# Mutating a helical minibinder against a cold shock domain

The starting design was a 75-residue minibinder with three helices, modelled against a cold shock domain-containing protein from a candidate division WOR-3 bacterium. Its first helix lay across the target's strands, on a surface rich in aromatic side chains.

Target sequence: MTGKVKWFDTRKRYGYIAADDGNGDVFLHHSDIADETSQEFEPGQAVRFETSMTPYGRRALRVRPETPASGQT

Starting binder sequence: SQEEREIEQAISMVRAAVFSALADGDPELVRLAERKLKLLKAMRGQSAKVVRRQAEIYTDEIDRLKEEKKRAQQQ

Folding the sequences together gives this model.
Amino acid sequence: MTGKVKWFDTRKRYGYIAADDGNGDVFLHHSDIADETSQEFEPGQAVRFETSMTPYGRRALRVRPETPASGQT
Amino acid sequence: SQEEREIEQAISMVRAAVFSALADGDPELVRLAERKLKLLKAMRGQSAKVVRRQAEIYTDEIDRLKEEKKRAQQQ
């Protein structure tokens, strides 16, 4: 699944993703980032992730920067 | 509306604090954060400015308590 970072608080190290599926925002926690090299995201940054349902809403798993589609052609 | 979207955004900030407390494995902090989330949800009838301000207060309060617990555990 893909989306764009809605906000990410670099001090608290969590935020939300605006998911491209239109089913609401998805929680982003720094522990769910797939690669430690990019532990911070900027608003509007495109990301790739998996979702998990919790009592508090969806949580993003294995979050990583969306690679430009050029690498897939 | 824009105001409704801003209110739901503010609620999401406190919900994020609940998620973070859950990830930390601190059930007392989770209960506190859940209480703040419920209180903020009850404020949906107020202006976005008021709700956003209150959400900032709640998330800062939760973060301060988290840091205080960390210091106490180090002693």

Along helix 1, binder Ser12 rested on target Tyr16, and binder Met13 on target Trp7. Binder Ala16 sat against target Tyr14 and Phe27, while binder Phe19 reached from that same Phe27 to target Thr54, Tyr56, Gly57 and Arg59. Binder Ser20 and Ala23 touched target Tyr14 and His29, respectively.

The target's loop residue Tyr56 was surrounded by binder Arg15, Val18 and Leu22, and hydrogen-bonded to Glu34 of helix 2. From helix 3, binder Asp60 and Asp63 formed salt bridges with target Lys12 and Arg11, respectively.

All structures and outcomes here come from computed models and their scores, not from measurements. Each mutant was built on the running best and compared with it.

## 1. Ser12Ala

Ser12Ala, in helix 1, was predicted to be neutral. Alanine lay against target Tyr16 just as serine had, which suggests that the serine hydroxyl was contributing little. The starting design remained the running best.

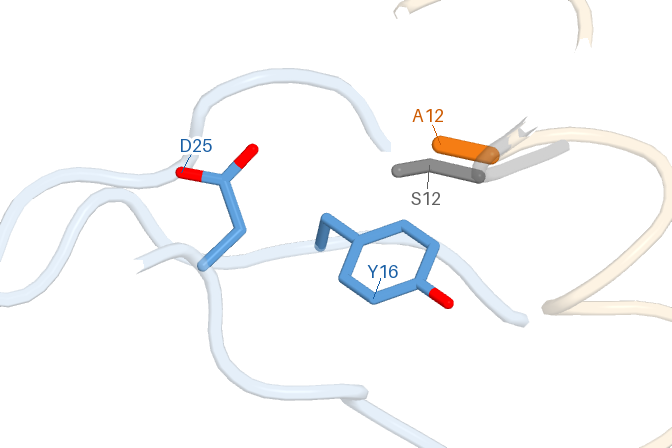
Ser12Ala beside target Tyr16 and Asp25, with the old side chain in gray, the new one in orange and target residues in blue. These views use one predicted model apiece and draw its polar contacts as dashes; the text goes by what most predictions agree on, which may be fewer bonds.

## 2. Ser12Gln

With Ser12Gln, predicted affinity increased. Glutamine kept the contact with target Tyr16 and added hydrogen bonds to target Lys6, Trp7 and Asp25. Its amide can both donate and accept hydrogen bonds, and the longer side chain probably brought that group to partners beyond serine's reach. This mutant became the running best.

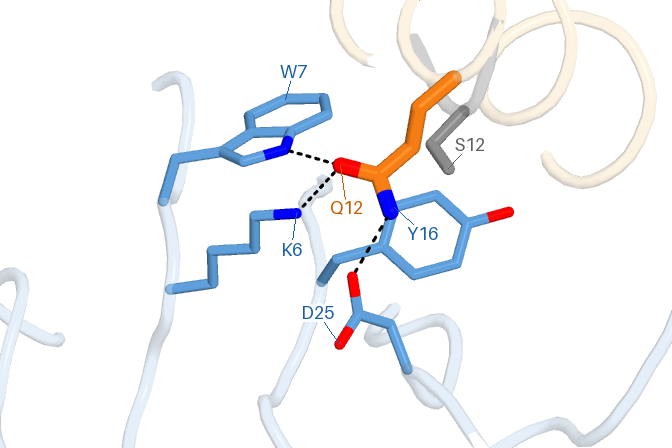
Ser12Gln with target Lys6, Trp7, Tyr16 and Asp25.

## 3. Ala23Val

Ala23Val, farther along helix 1, was superior by the score. Alanine had touched only target His29, whereas valine met both His29 and Arg59. The branched side chain likely covered more of the surface offered by the histidine ring and the arginine's long stem. Val23 was carried forward alongside Gln12.

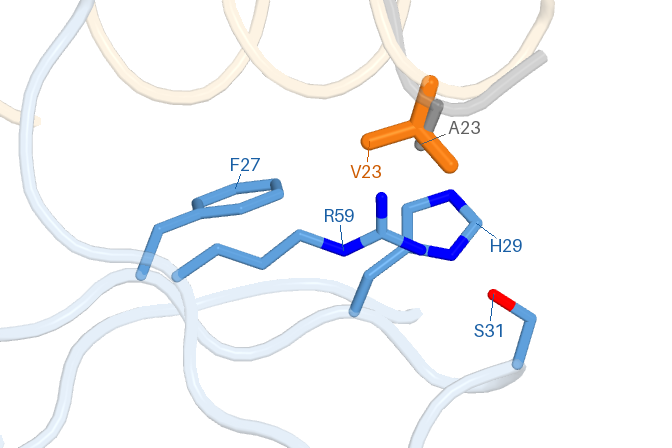
Ala23Val with target Phe27, His29, Ser31 and Arg59.

## 4. Thr59Met

Thr59Met, in helix 3, left predicted affinity about the same. Methionine only grazed target Lys12 and Tyr14, as threonine had, so the extra length apparently found nothing to fill. The salt bridge to target Lys12 passed from binder Asp60 to Asp63, and binder Phe19 lost contact with target Arg59. Threonine was retained.

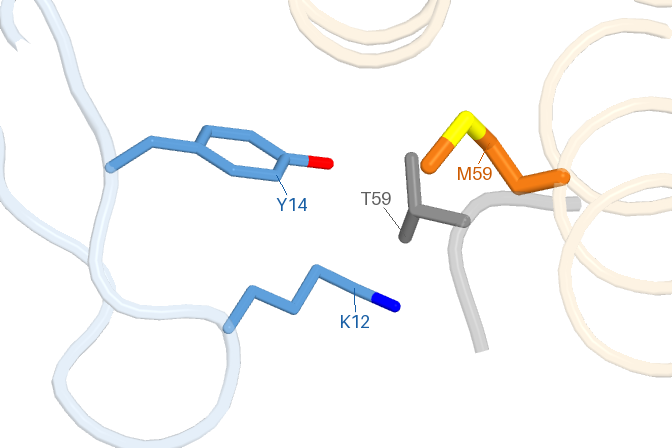
Thr59Met near target Lys12 and Tyr14.

## 5. Ala16Met and Val23Ile

Together, Ala16Met and Val23Ile were predicted to be strongly deleterious. In the running best, binder Ala16 nestled among target Trp7, Tyr14, Tyr16 and Phe27, and methionine met the same rings. Isoleucine kept valine's partners and added target Phe27.

The losses appeared elsewhere: binder Gln12 gave up its hydrogen bonds to target Trp7 and Asp25, and binder Phe19 left target Gly57. Added bulk may have shifted the helix, although this pair cannot show which mutation was responsible. Neither was kept.

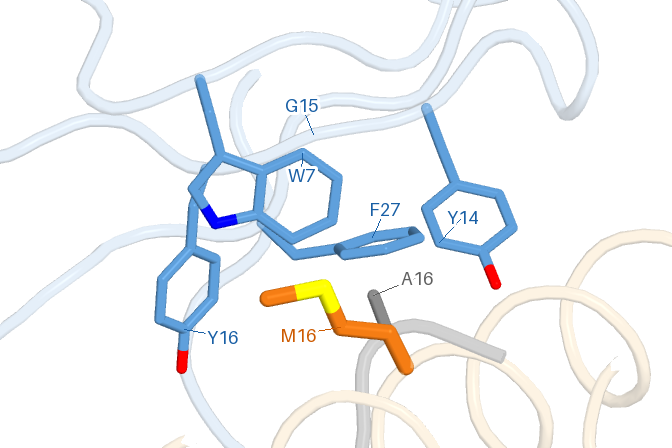
Ala16Met among target Trp7, Tyr14, Gly15, Tyr16 and Phe27.

## 6. Asp24His

Predicted affinity decreased with Asp24His. The aspartate, at the edge of helix 1's binding face, had only brushed target His29, and histidine made no lasting contact with the target. Binder Phe19 also parted from target Arg59, but that had happened in the neutral Thr59Met mutant too. The contacts do not explain this result well, and Asp24 stayed.

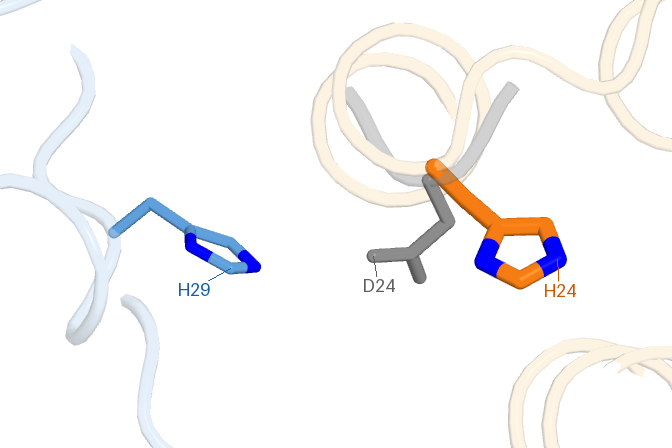
Asp24His near target His29.

## 7. Ser20Ala

Ser20Ala was neither superior nor inferior by the score. Both small side chains sat against target Tyr14, so the hydroxyl at this helix 1 position seemed dispensable. The running best kept its serine.

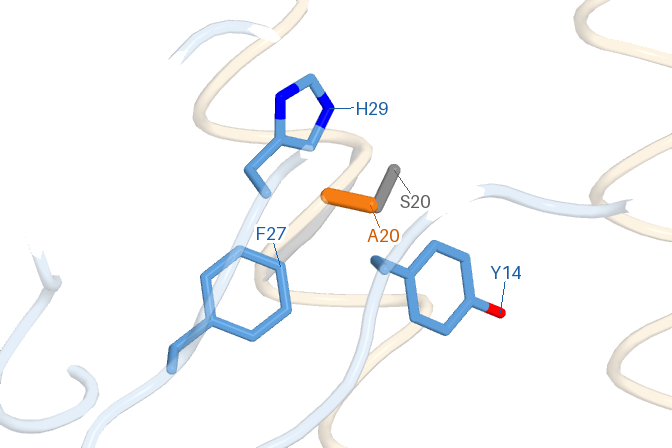
Ser20Ala with target Tyr14, Phe27 and His29.

## 8. Val23Ser

Val23Ser caused a large decrease in predicted affinity. Serine still touched target His29, but it replaced valine's packing against target Arg59 with a hydrogen bond. An exposed hydrogen bond competes with water, and this one was probably poor compensation for the nonpolar surface that was removed. Valine remained in place.

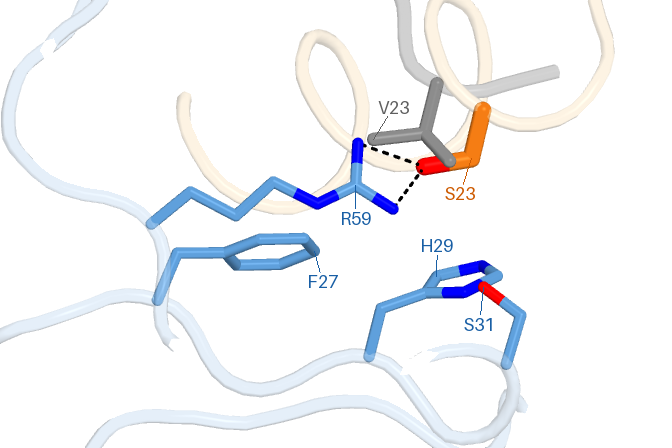
Val23Ser with target Phe27, His29, Ser31 and Arg59.

## 9. Gln12His and Asp63Glu

The mutant combining Gln12His and Asp63Glu was inferior by the score. Histidine lost glutamine's hydrogen bonds to target Trp7 and Asp25 and scarcely reached target Tyr16. On helix 3, glutamate lay against target Lys12 as aspartate had.

Binder Ser20 gained a hydrogen bond to target His29, and binder Val23 reached target Phe27, without making up the difference. The contacts point toward position 12 as the likelier cause, but the mutations were not tested separately. Both were dropped.

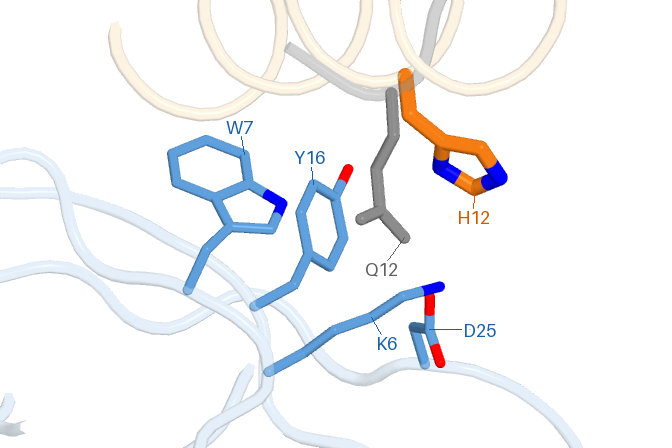
Gln12His with target Lys6, Trp7, Tyr16 and Asp25.

## 10. Gln12Ala

Gln12Ala was predicted to be deleterious. Alanine made only glancing contact with target Trp7 and Tyr16, and the hydrogen bonds to target Trp7 and Asp25 disappeared, although binder Ser20 again bonded to target His29. This fit the earlier results, in which alanine matched serine and glutamine surpassed it. The amide's reach appeared to matter, and Gln12 was retained.

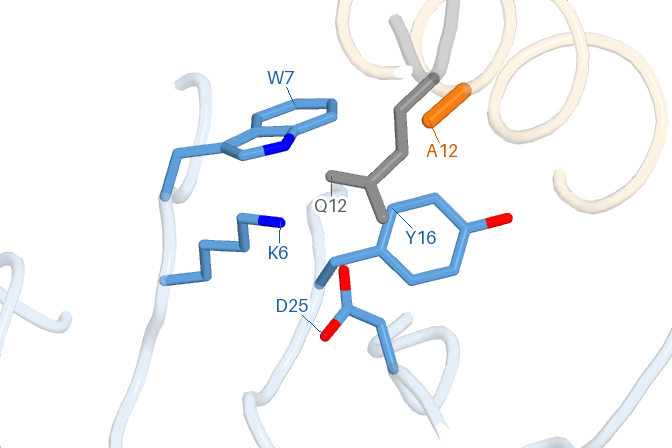
Gln12Ala with target Lys6, Trp7, Tyr16 and Asp25.

## 11. Ala16Ile

Ala16Ile was far inferior by the score. Isoleucine touched the same target rings as alanine: Trp7, Tyr14, Tyr16 and Phe27. One helical turn away, however, binder Gln12 lost its hold on target Trp7, Tyr16 and Asp25, while binder Ser20 gained the bond to target His29.

This time the mutation at position 16 stood alone, and the disturbance resembled that in the methionine-containing pair. Alanine probably lets the helix sit close enough for its neighbors to engage, whereas a larger residue acts as a wedge. Ala16 stayed.

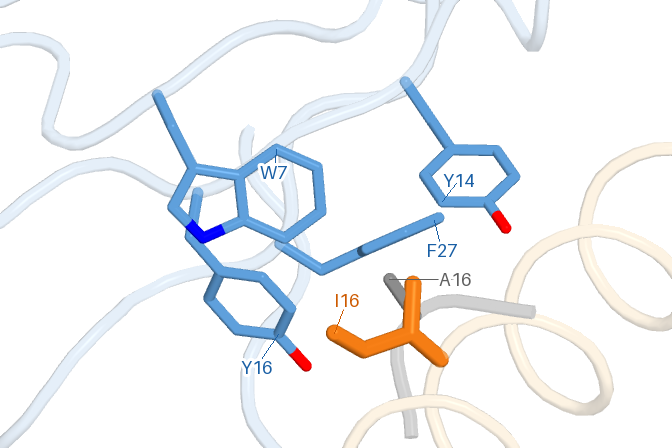
Ala16Ile among target Trp7, Tyr14, Tyr16 and Phe27.

## 12. Thr59Asp

Predicted affinity was essentially unchanged by Thr59Asp. Threonine had only skimmed target Lys12 and Tyr14, while aspartate formed a salt bridge with that lysine. Binder Asp60 lost its own bridge to the same residue, so the mutation seemingly traded one charge pair for another. It was not carried forward.

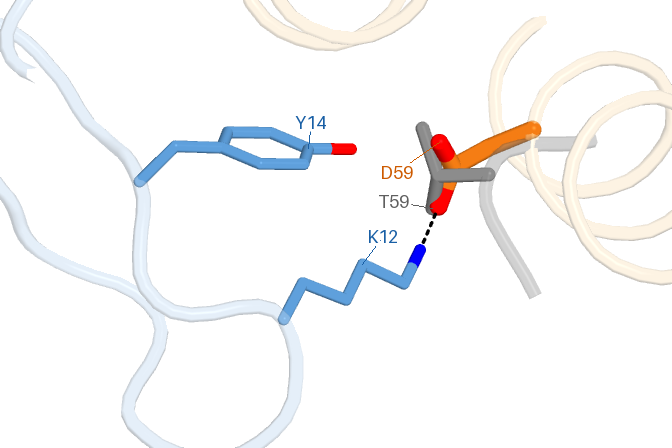
Thr59Asp near target Lys12 and Tyr14.

## 13. Val23Gln and Glu34Met

Pairing Val23Gln with Glu34Met decreased predicted affinity. Glutamine stayed against target His29 and hydrogen-bonded to it and to target Ser31, but it lost valine's contact with target Arg59. On helix 2, methionine still leaned on target Tyr56 but lacked glutamate's hydrogen bond to it. Either loss could have outweighed the new polar contacts, and neither mutation was kept.

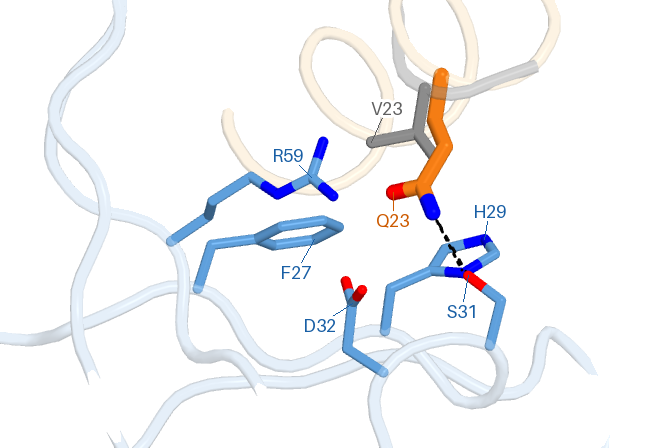
Val23Gln with target Phe27, His29, Ser31, Asp32 and Arg59.

## 14. Ser20Phe

Ser20Phe was predicted to be highly deleterious. The ring kept serine's contact with target Tyr14 and extended to target His29. Meanwhile, binder Val23 lost that histidine, and binder Phe19 lost target Arg59.

New contacts from binder Gln9 and Gln12 to target Trp7, and a salt bridge from binder Asp63 to target Lys12, did not rescue the mutant. Phenylalanine may have been too large to fit without displacing its neighbors, and it was discarded.

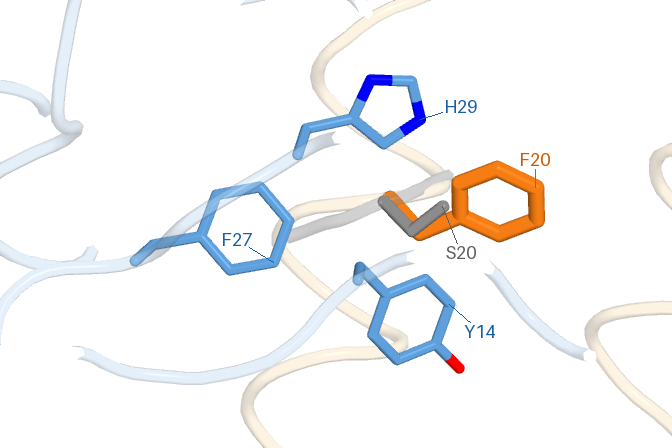
Ser20Phe with target Tyr14, Phe27 and His29.

## 15. Ser20Leu

With Ser20Leu, predicted affinity decreased sharply. Leucine touched target Phe27 as well as Tyr14, and new hydrogen bonds involving backbone atoms formed with target Tyr16 and Tyr56. However, binder Ala16 lost target Trp7, binder Val23 lost target Arg59, and the bridge from binder Asp60 to target Lys12 broke.

Since alanine was tolerated while both leucine and phenylalanine fared badly, the likely constraint at position 20 was size. Serine remained in the running best.

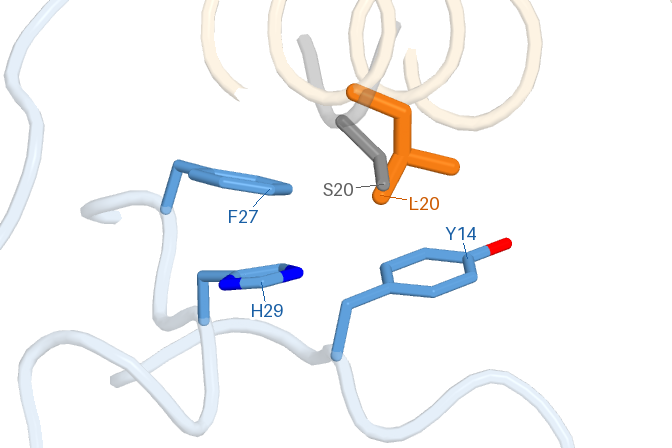
Ser20Leu with target Tyr14, Phe27 and His29.

## 16. Phe19Asn and Gln74Asn

The combination of Phe19Asn and Gln74Asn was predicted to be beneficial. Phenylalanine had spread across target Phe27, Thr54, Tyr56, Gly57, Arg58 and Arg59. The smaller asparagine stayed against Phe27 and hydrogen-bonded to target Tyr16 and Thr54. Binder Arg15 and Leu37 also gained packing against target Tyr56, perhaps because removing the ring let that loop settle differently.

Binder position 74, near the end of helix 3, had no persistent target contact before or after. Position 19 is therefore the more plausible source of the gain, though no mutant isolated it. Both mutations were carried forward.

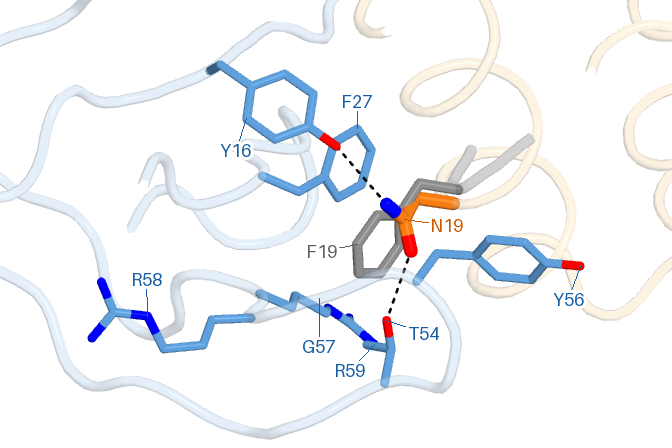
Phe19Asn with target Tyr16, Phe27, Thr54, Tyr56, Gly57, Arg58 and Arg59.

## The final design

The best design overall carried Ser12Gln, Phe19Asn, Ala23Val and Gln74Asn. It was far superior to the starting design by the score, and its interface was predicted with confidence.

Final binder sequence: SQEEREIEQAIQMVRAAVNSALVDGDPELVRLAERKLKLLKAMRGQSAKVVRRQAEIYTDEIDRLKEEKKRAQNQ

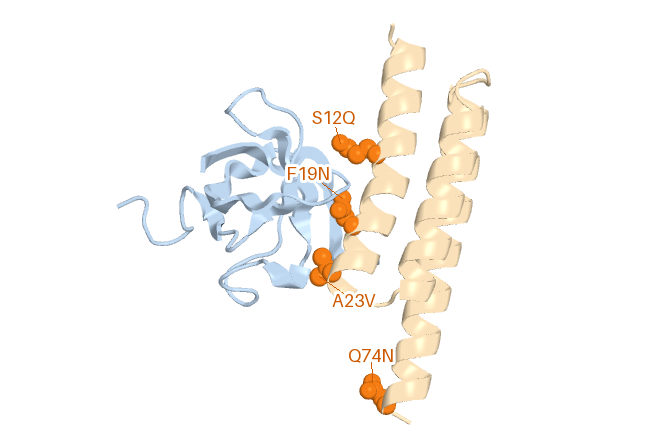
The whole final complex, with the target in pale blue, the binder in pale orange and the side chains that differ from the start as orange spheres.

## What this target wants from a binder

The predictions favor a helix lying close against target Trp7, Tyr14, Tyr16 and Phe27, with small residues at the center: alanine at binder position 16, and serine or alanine at 20. On either side, they favor glutamine at 12, reaching target Lys6, Trp7 and Asp25, and nonpolar valine at 23, against target His29 and Arg59. Asparagine at 19, bonding to target Tyr16 and Thr54, was also favored, though only tested together with Gln74Asn.

Around this core, the best model kept binder Met13 on target Trp7 and enclosed target Tyr56 with binder Arg15, Val18, Leu22, Glu34 and Leu37. Binder Asp60 supplied a negative charge for target Arg11 and Lys12, while another acid at binder position 59 brought no predicted gain.

The predictions argue against bulky residues at binder positions 16 and 20, short ones at 12, serine at 23 and histidine at 24. They also discourage judging a mutation by its own new contacts, since several side chains touched more of the target while their neighbors lost contact and predicted affinity fell.